# A helical minibinder against a Spirosoma AsnC family regulator

The starting design was a 65-residue minibinder that laid two helices against an AsnC family transcriptional regulator from Spirosoma, or possibly one domain of it. All structures and binding effects described here were inferred by computation, not observed in experiments.

Target sequence: MIDRIDRQILDLLQQNARLTIQEIGQQINLSKTPVHERIRRLERDGVIDRYVTILNRKKIDSSLLAYCQVTLDKQTRDSFETYEAAVHMLPNVLECNRVSGTFDYLIKMVARNMDDYNDFYQEQLSVIPGTLHISSFFVIAEIKNSTVVPVNM

Starting binder sequence: NEAIHKAKIFLKAARLMKKRTKKRIKEAKKKGDAKSYRRAKRFYKSLKRYEKFGKAVLKELKRNQ

Along binder helix 1, H5 and I9 met target E81, K12 paired with D78, and A13 lay against A85 and A86. Binder L16, M17, R20 and R24 covered the target stretch from Q122 to P129. Target M89 was surrounded by F10 and A14 from helix 1 and L47 and Y50 from helix 2. Also on helix 2, F43 rested on target L90 and Q124, while K35 and R39 faced an acidic patch around D119.

Each design was compared with the parent sequence, meaning the best one up to that point.

## The target surface from E81 to L90

The binder bearing A13I/R20K was predicted to engage the target less tightly than the parent sequence did. On helix 1, I13 reached beyond target A85 and A86 to T82 and M89, but K20 only grazed V127 and no longer met P129. The salt bridge from binder K12 to D78 also disappeared. The branched side chain may have been too bulky for this close approach, though the lysine could equally have been responsible.

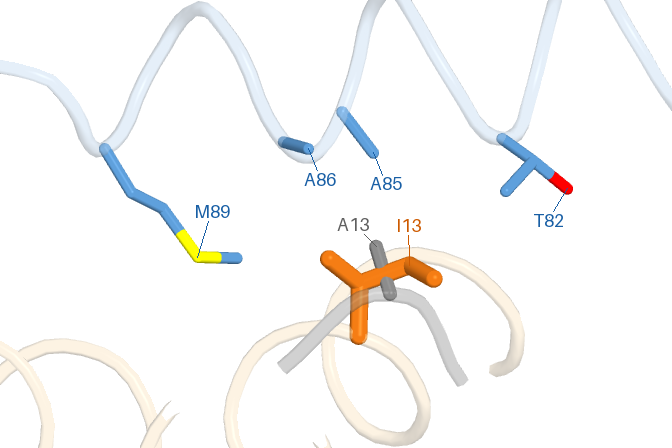
A13I beside target T82, A85, A86 and M89, with the old side chain gray, the new one orange and target residues blue. Each close-up shows one of several predicted models, with close polar atoms joined by dashes; the text follows the consensus of the predictions, so the two can differ.

Upon I9A/A13L, the complex was predicted to form far less readily, and no reliable binding arrangement emerged. Alanine shortened the side chain that had lain on target E81, while leucine again enlarged position 13, possibly crowding A85 and A86.

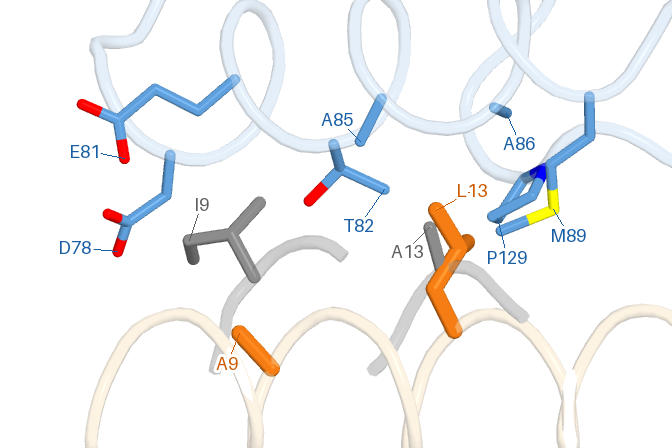
I9A and A13L near target E81, T82, A85 and A86.

Basically, K12R/R24Q/F43Y/Y50L pushed predicted binding sharply downward. The substitutions altered the partner of target D78, the arginine hydrogen-bonded to S126 and the Q122 backbone, and the aromatic rings on L90 and M89. The binder could not be placed with confidence, so the cause remained open.

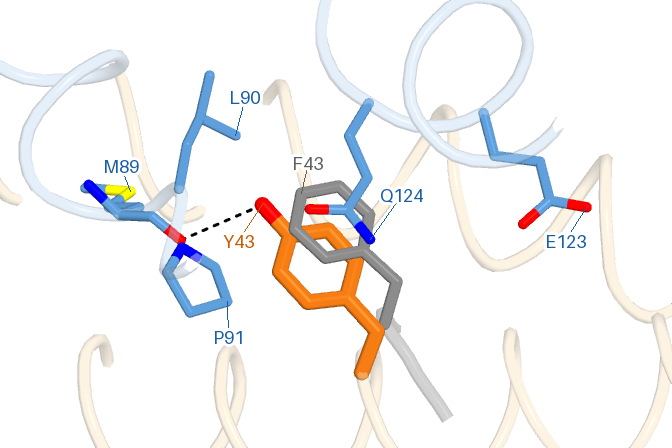
F43Y beside target M89, L90 and Q124.

The T21V/F43R variant lost much of its predicted affinity and had no dependable docked position. Binder T21 had only brushed target E123 and V127, whereas F43 had rested on L90 and Q124. Putting a charge against leucine seemed the likelier problem.

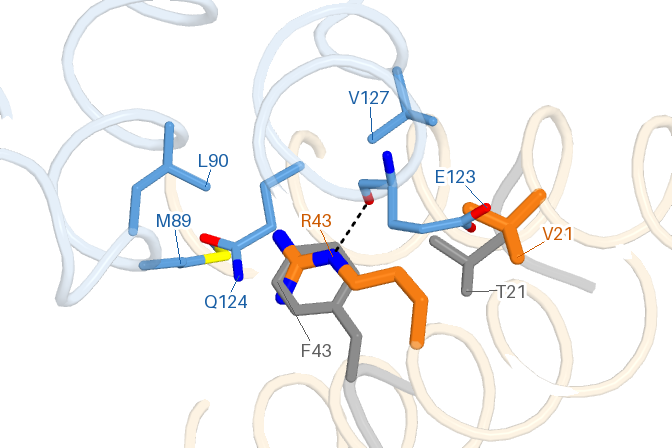
T21V and F43R near target L90, E123, Q124 and V127.

## The acidic patch at D119 and E123

K35R/R39L was expected to improve binding, and this design became the parent sequence. On helix 2, R35 preserved the salt bridge to target D119. The old R39 had paired with D116 and D119 but also sat near the positive R112, whereas L39 simply lay against D119. Relief of that repulsion may have outweighed the lost salt bridges, although neither substitution was tested alone. Binder R24 also traded its S126 and V127 contacts for a salt bridge to E123.

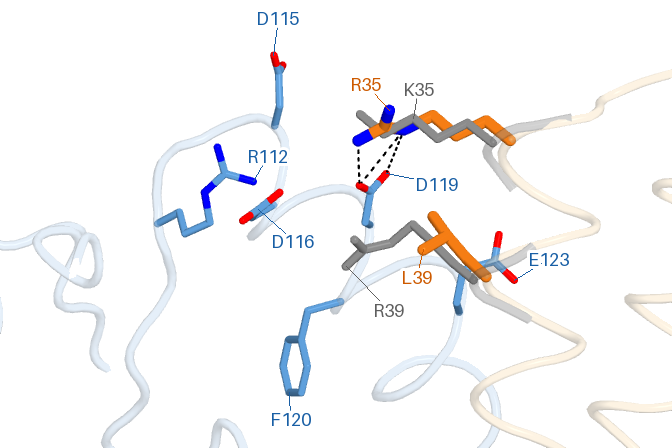
K35R and R39L among target R112, D116, D119 and E123.

The binder bearing E2R/A40R was predicted to engage the target about as tightly as the parent sequence, which was retained. Binder E2 had scarcely reached target R77, and R2 found no stable partner. R40 turned a marginal contact with E123 into packing and a salt bridge, without evident net benefit. Exposed charge pairs often yield little, since water already solvates both partners.

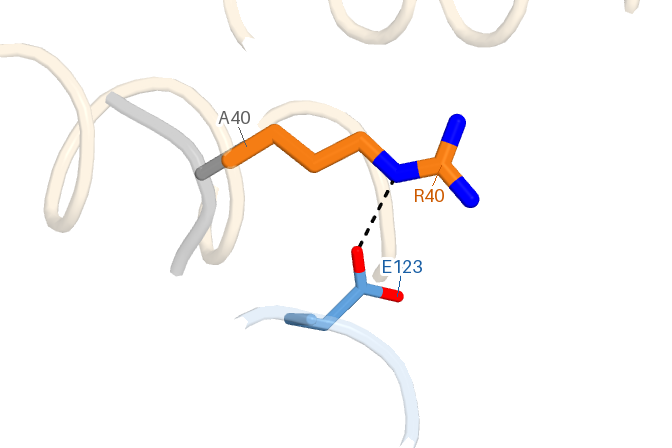
A40R beside target E123.

## The V127 to P129 stretch and its neighbors

Upon R20V/S36L, the complex formed less readily in the prediction. The short V20 still touched target V127 but no longer reached P129. On helix 2, L36 lay against E123 without the hydrogen bond that serine had supplied. Either loss could have mattered.

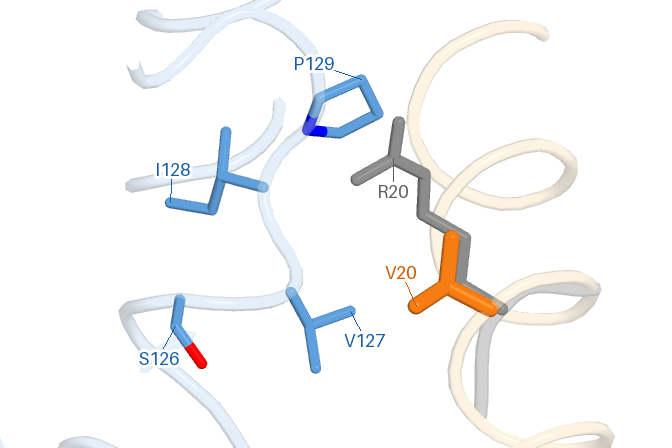
R20V beside target V127, I128 and P129.

F10V/A13V/R20L/R35Y drove modelled binding steeply downward. Binder V10 nearly lost target M89, V13 spread onto T82 and M89, and L20 kept V127 but not P129. Y35 exchanged the D119 salt bridge for contacts with R112 and D116, including a hydrogen bond to the latter. As with isoleucine, the wider reach at position 13 came in a poorer design.

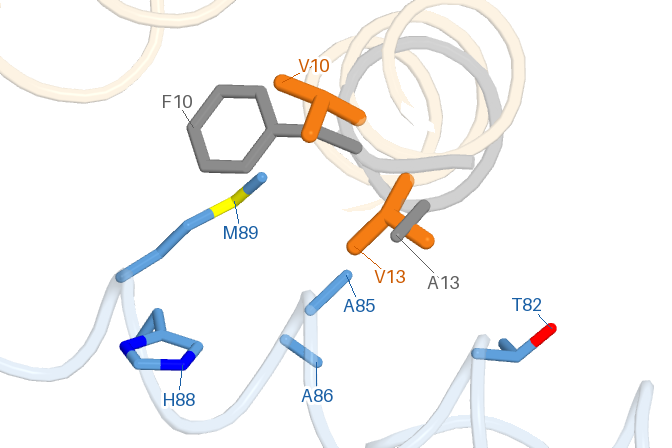
F10V and A13V near target T82, A85, A86 and M89.

The L16H/M17Y variant suffered a large loss of computed affinity. Binder H16 stayed on target P129 and hydrogen-bonded to the V127 backbone. Y17 left V127 for M89, L90 and Q124, bonding to the Q124 backbone. New salt bridges appeared elsewhere, but binder H5 stopped packing against E81 and K12 lost D78. The rigid ring may have seated helix 1 less well than flexible methionine.

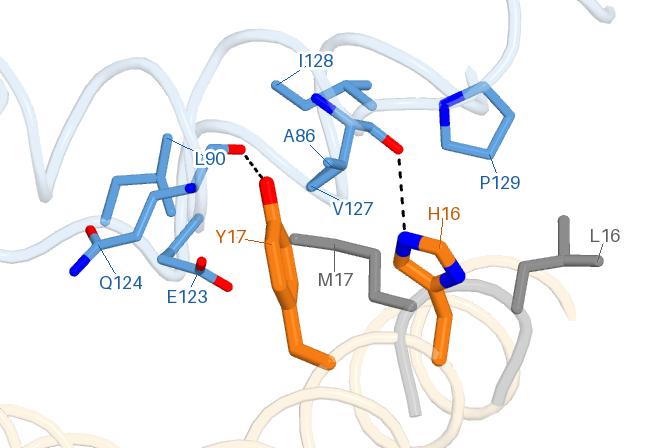
L16H and M17Y near target A86, Q124, V127 and P129.

E2P/R24Y was expected to weaken binding greatly, and the resulting complex was too uncertain to interpret. Binder position 2 was peripheral, but R24 had bonded to the target Q122 backbone and paired with E123. Tyrosine could not supply that positive charge, making it the more plausible cause.

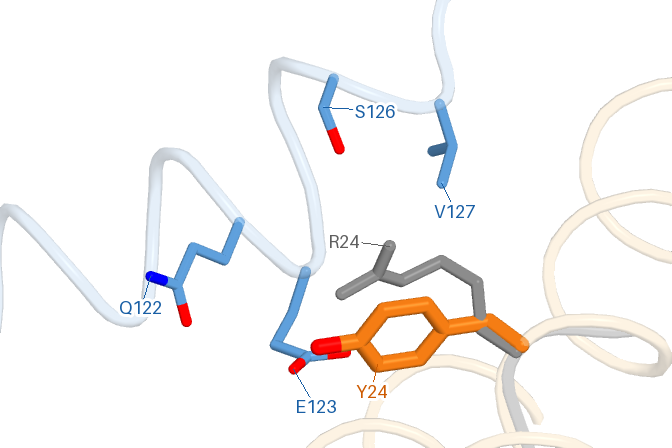
R24Y, laid onto the earlier design's pose, beside target Q122, E123 and V127.

## Helix 2 and the edges of the interface

The binder bearing L16R/L39T/A40V/L47T was predicted to engage the target far less tightly, with no trustworthy placement. Leucines that had covered target P129, D119 and M89 all became polar, and A40 near E123 became branched. Lost nonpolar packing was a reasonable explanation. Threonine and valine also favor helices less than leucine and alanine do.

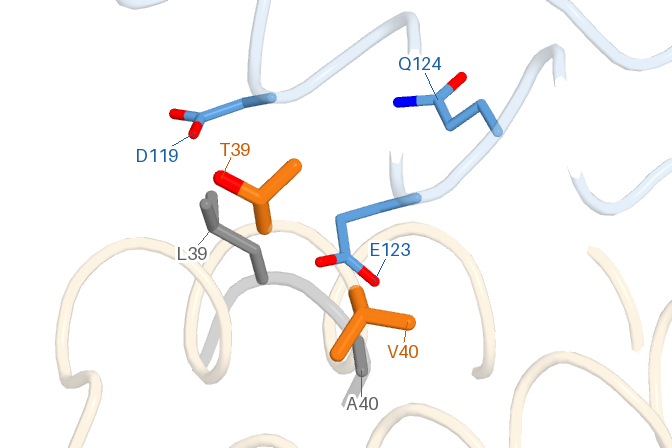
L39T and A40V near target D119, E123 and Q124.

Upon I9T/T21V/S36K/A40R, the modelled complex formed more readily, and all four substitutions passed into the parent sequence. Binder T9 kept the contact with target E81, and V21 remained marginal at V127. K36 replaced serine's hydrogen bond to E123 with a salt bridge and also bonded to Q122, while R40 paired with E123. Because A40R had brought no clear gain alongside E2R, K36 was an attractive explanation, but it was never isolated. The presence of V21 here also pointed to F43R as the liability in T21V/F43R.

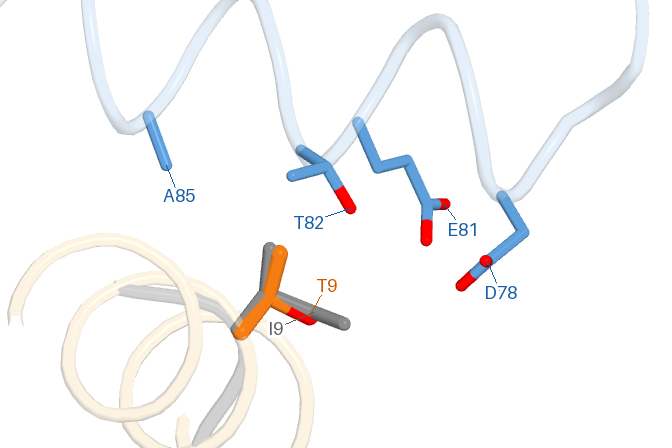
I9T beside target D78, E81, T82 and A85.

H5F/R20Y/R35H/R40K moved predicted binding downward. Binder F5 lost the hydrogen bond to target E81. Y20 retained V127 packing but gave up P129 and the hydrogen bond that R20 made to the V127 backbone in this parent. H35 reduced the D119 salt bridge to a hydrogen bond, whereas K40 still paired with E123. With R24 also losing its bonds to Q122 and E123, a thinner polar network probably contributed.

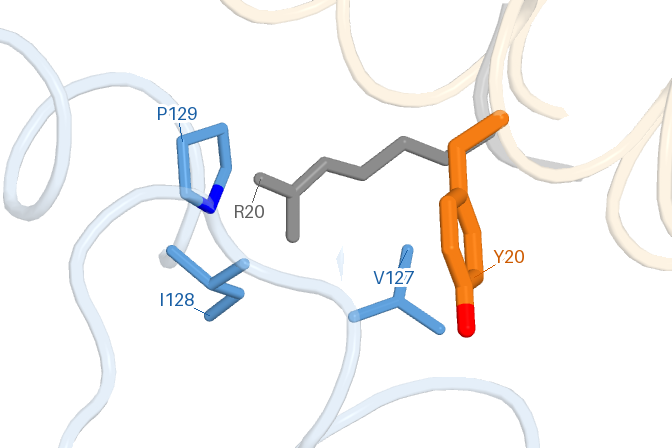
R20Y beside target V127, I128 and P129.

The H5N/A14E/L16R/L39D variant lost a great deal of predicted affinity. Binder N5 no longer held target E81, and R16 stayed on P129. E14 placed a charge against nonpolar M89, and D39 brought a negative charge close to D119, both chemically unfavorable. Binder A13 also came away from A85 and A86.

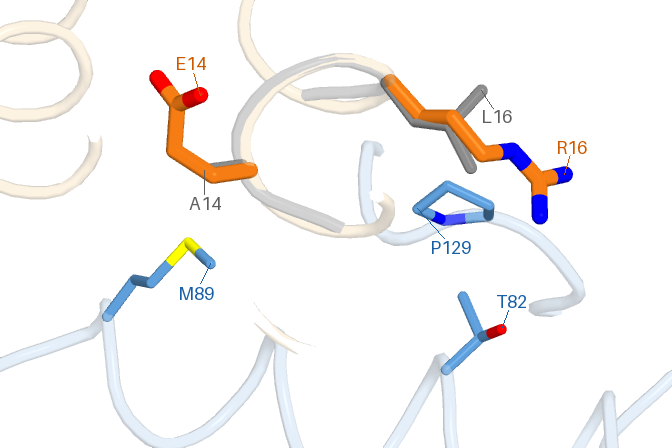
A14E and L16R near target T82, M89 and P129.

## The packing around M89 and L90

F10R/K12M/R20I/F43M was expected to weaken binding severely. Binder R10 left target M89 for H88, M43 hardly reached L90, and M12 lost an already faint contact with D78. I20 kept both V127 and P129 but could not bond to the backbone. Removing both phenylalanines probably left the nonpolar center poorly covered.

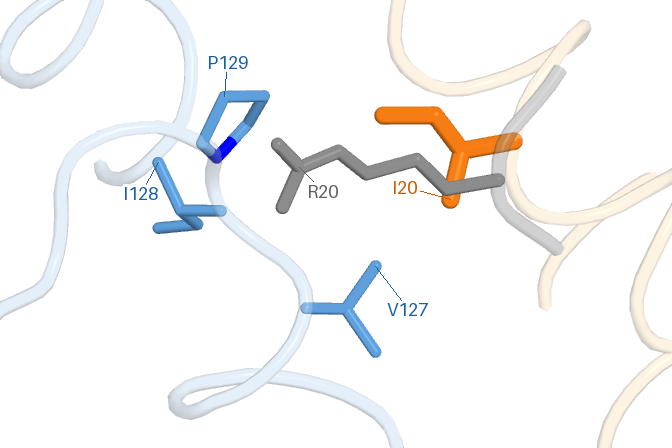
R20I beside target V127, I128 and P129.

The binder bearing A14M/M17F/R24Y/K36N was predicted to engage the target much less tightly, and its position was unresolved. The substitutions added bulk where A14 had met target M89 and where M17 had spanned A86 and V127 to P129. They also removed the charges that R24 and K36 had offered E123. Crowding and lost pairing were both possible causes.

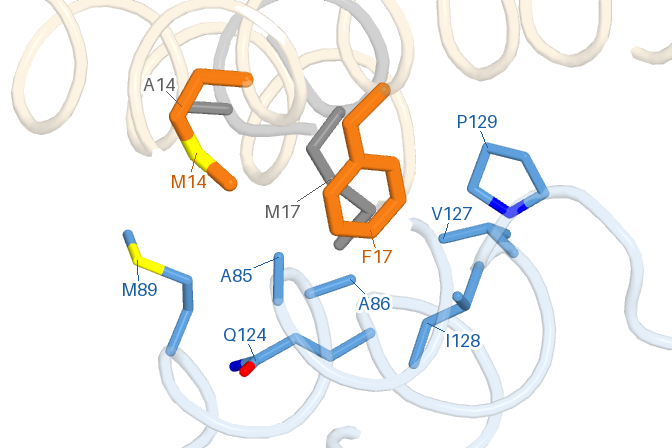
A14M and M17F near target A86, M89, V127 and P129.

Upon F10L/A13F/F43Y/L47F, the complex was computed to form far less readily, and the binder shifted on the target. Binder L10 only skimmed A85 and M89, and F13 left A85 and A86 for T82 and P129. Y43 spread to P91, F120 and N92, hydrogen-bonding to the last, and F47 extended from M89 to L90 and Q124. Meanwhile, binder M17 lost A86 and V127. The larger rings appeared to gain their contacts by displacing helix 1.

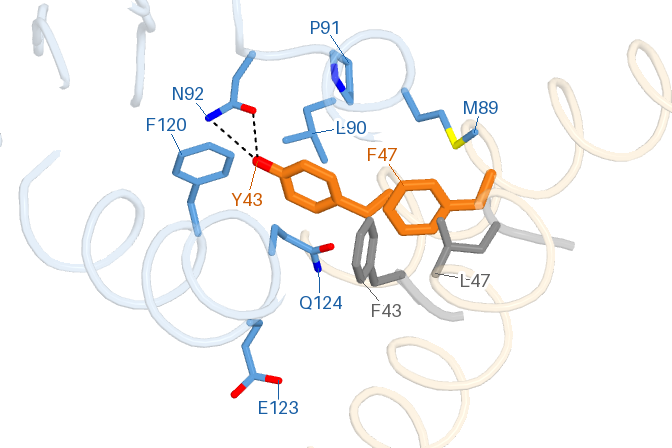
F43Y and L47F near target M89, L90, N92 and Q124.

## The interface as a whole

The best design carried I9T/T21V/K35R/S36K/R39L/A40R. It was predicted to bind far better than the starting design, with a confidently modelled interface.

Final binder sequence: NEAIHKAKTFLKAARLMKKRVKKRIKEAKKKGDARKYRLRKRFYKSLKRYEKFGKAVLKELKRNQ

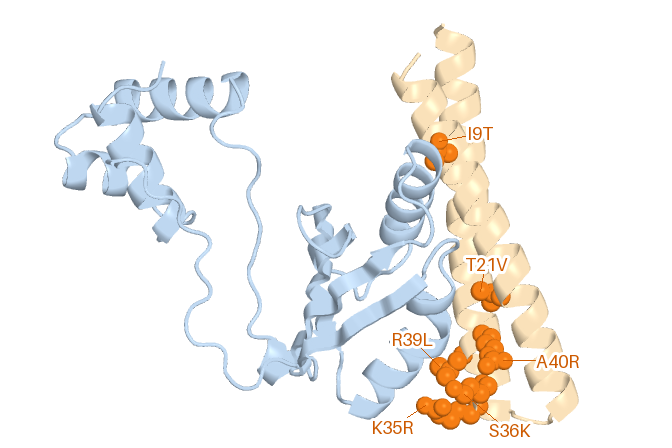
The final complex, with the target pale blue, the binder pale orange and side chains that differ from the start as orange spheres.

Substitutions were always made in groups, so preferences at single positions remained inferences. The predictions favored a nonpolar center, with binder F10, L47 and Y50 around target M89, F43 on L90 and Q124, L16 on P129, and flexible M17 spanning A86 and V127 to P129. They favored alanine at positions 13 and 14, since every design that enlarged either fared worse.

At the edges, the predictions favored H5 bonding to target E81, and arginines at 20 and 24, long enough to pack on V127 while bonding to the target backbone. Positive side chains at 35, 36 and 40 suited D119 and E123, with neutral leucine at 39, where arginine had approached R112. They disfavored charges against M89 or L90, an acid beside D119, aromatic rings at 17, and added bulk that gained contacts while disturbing the seating of helix 1.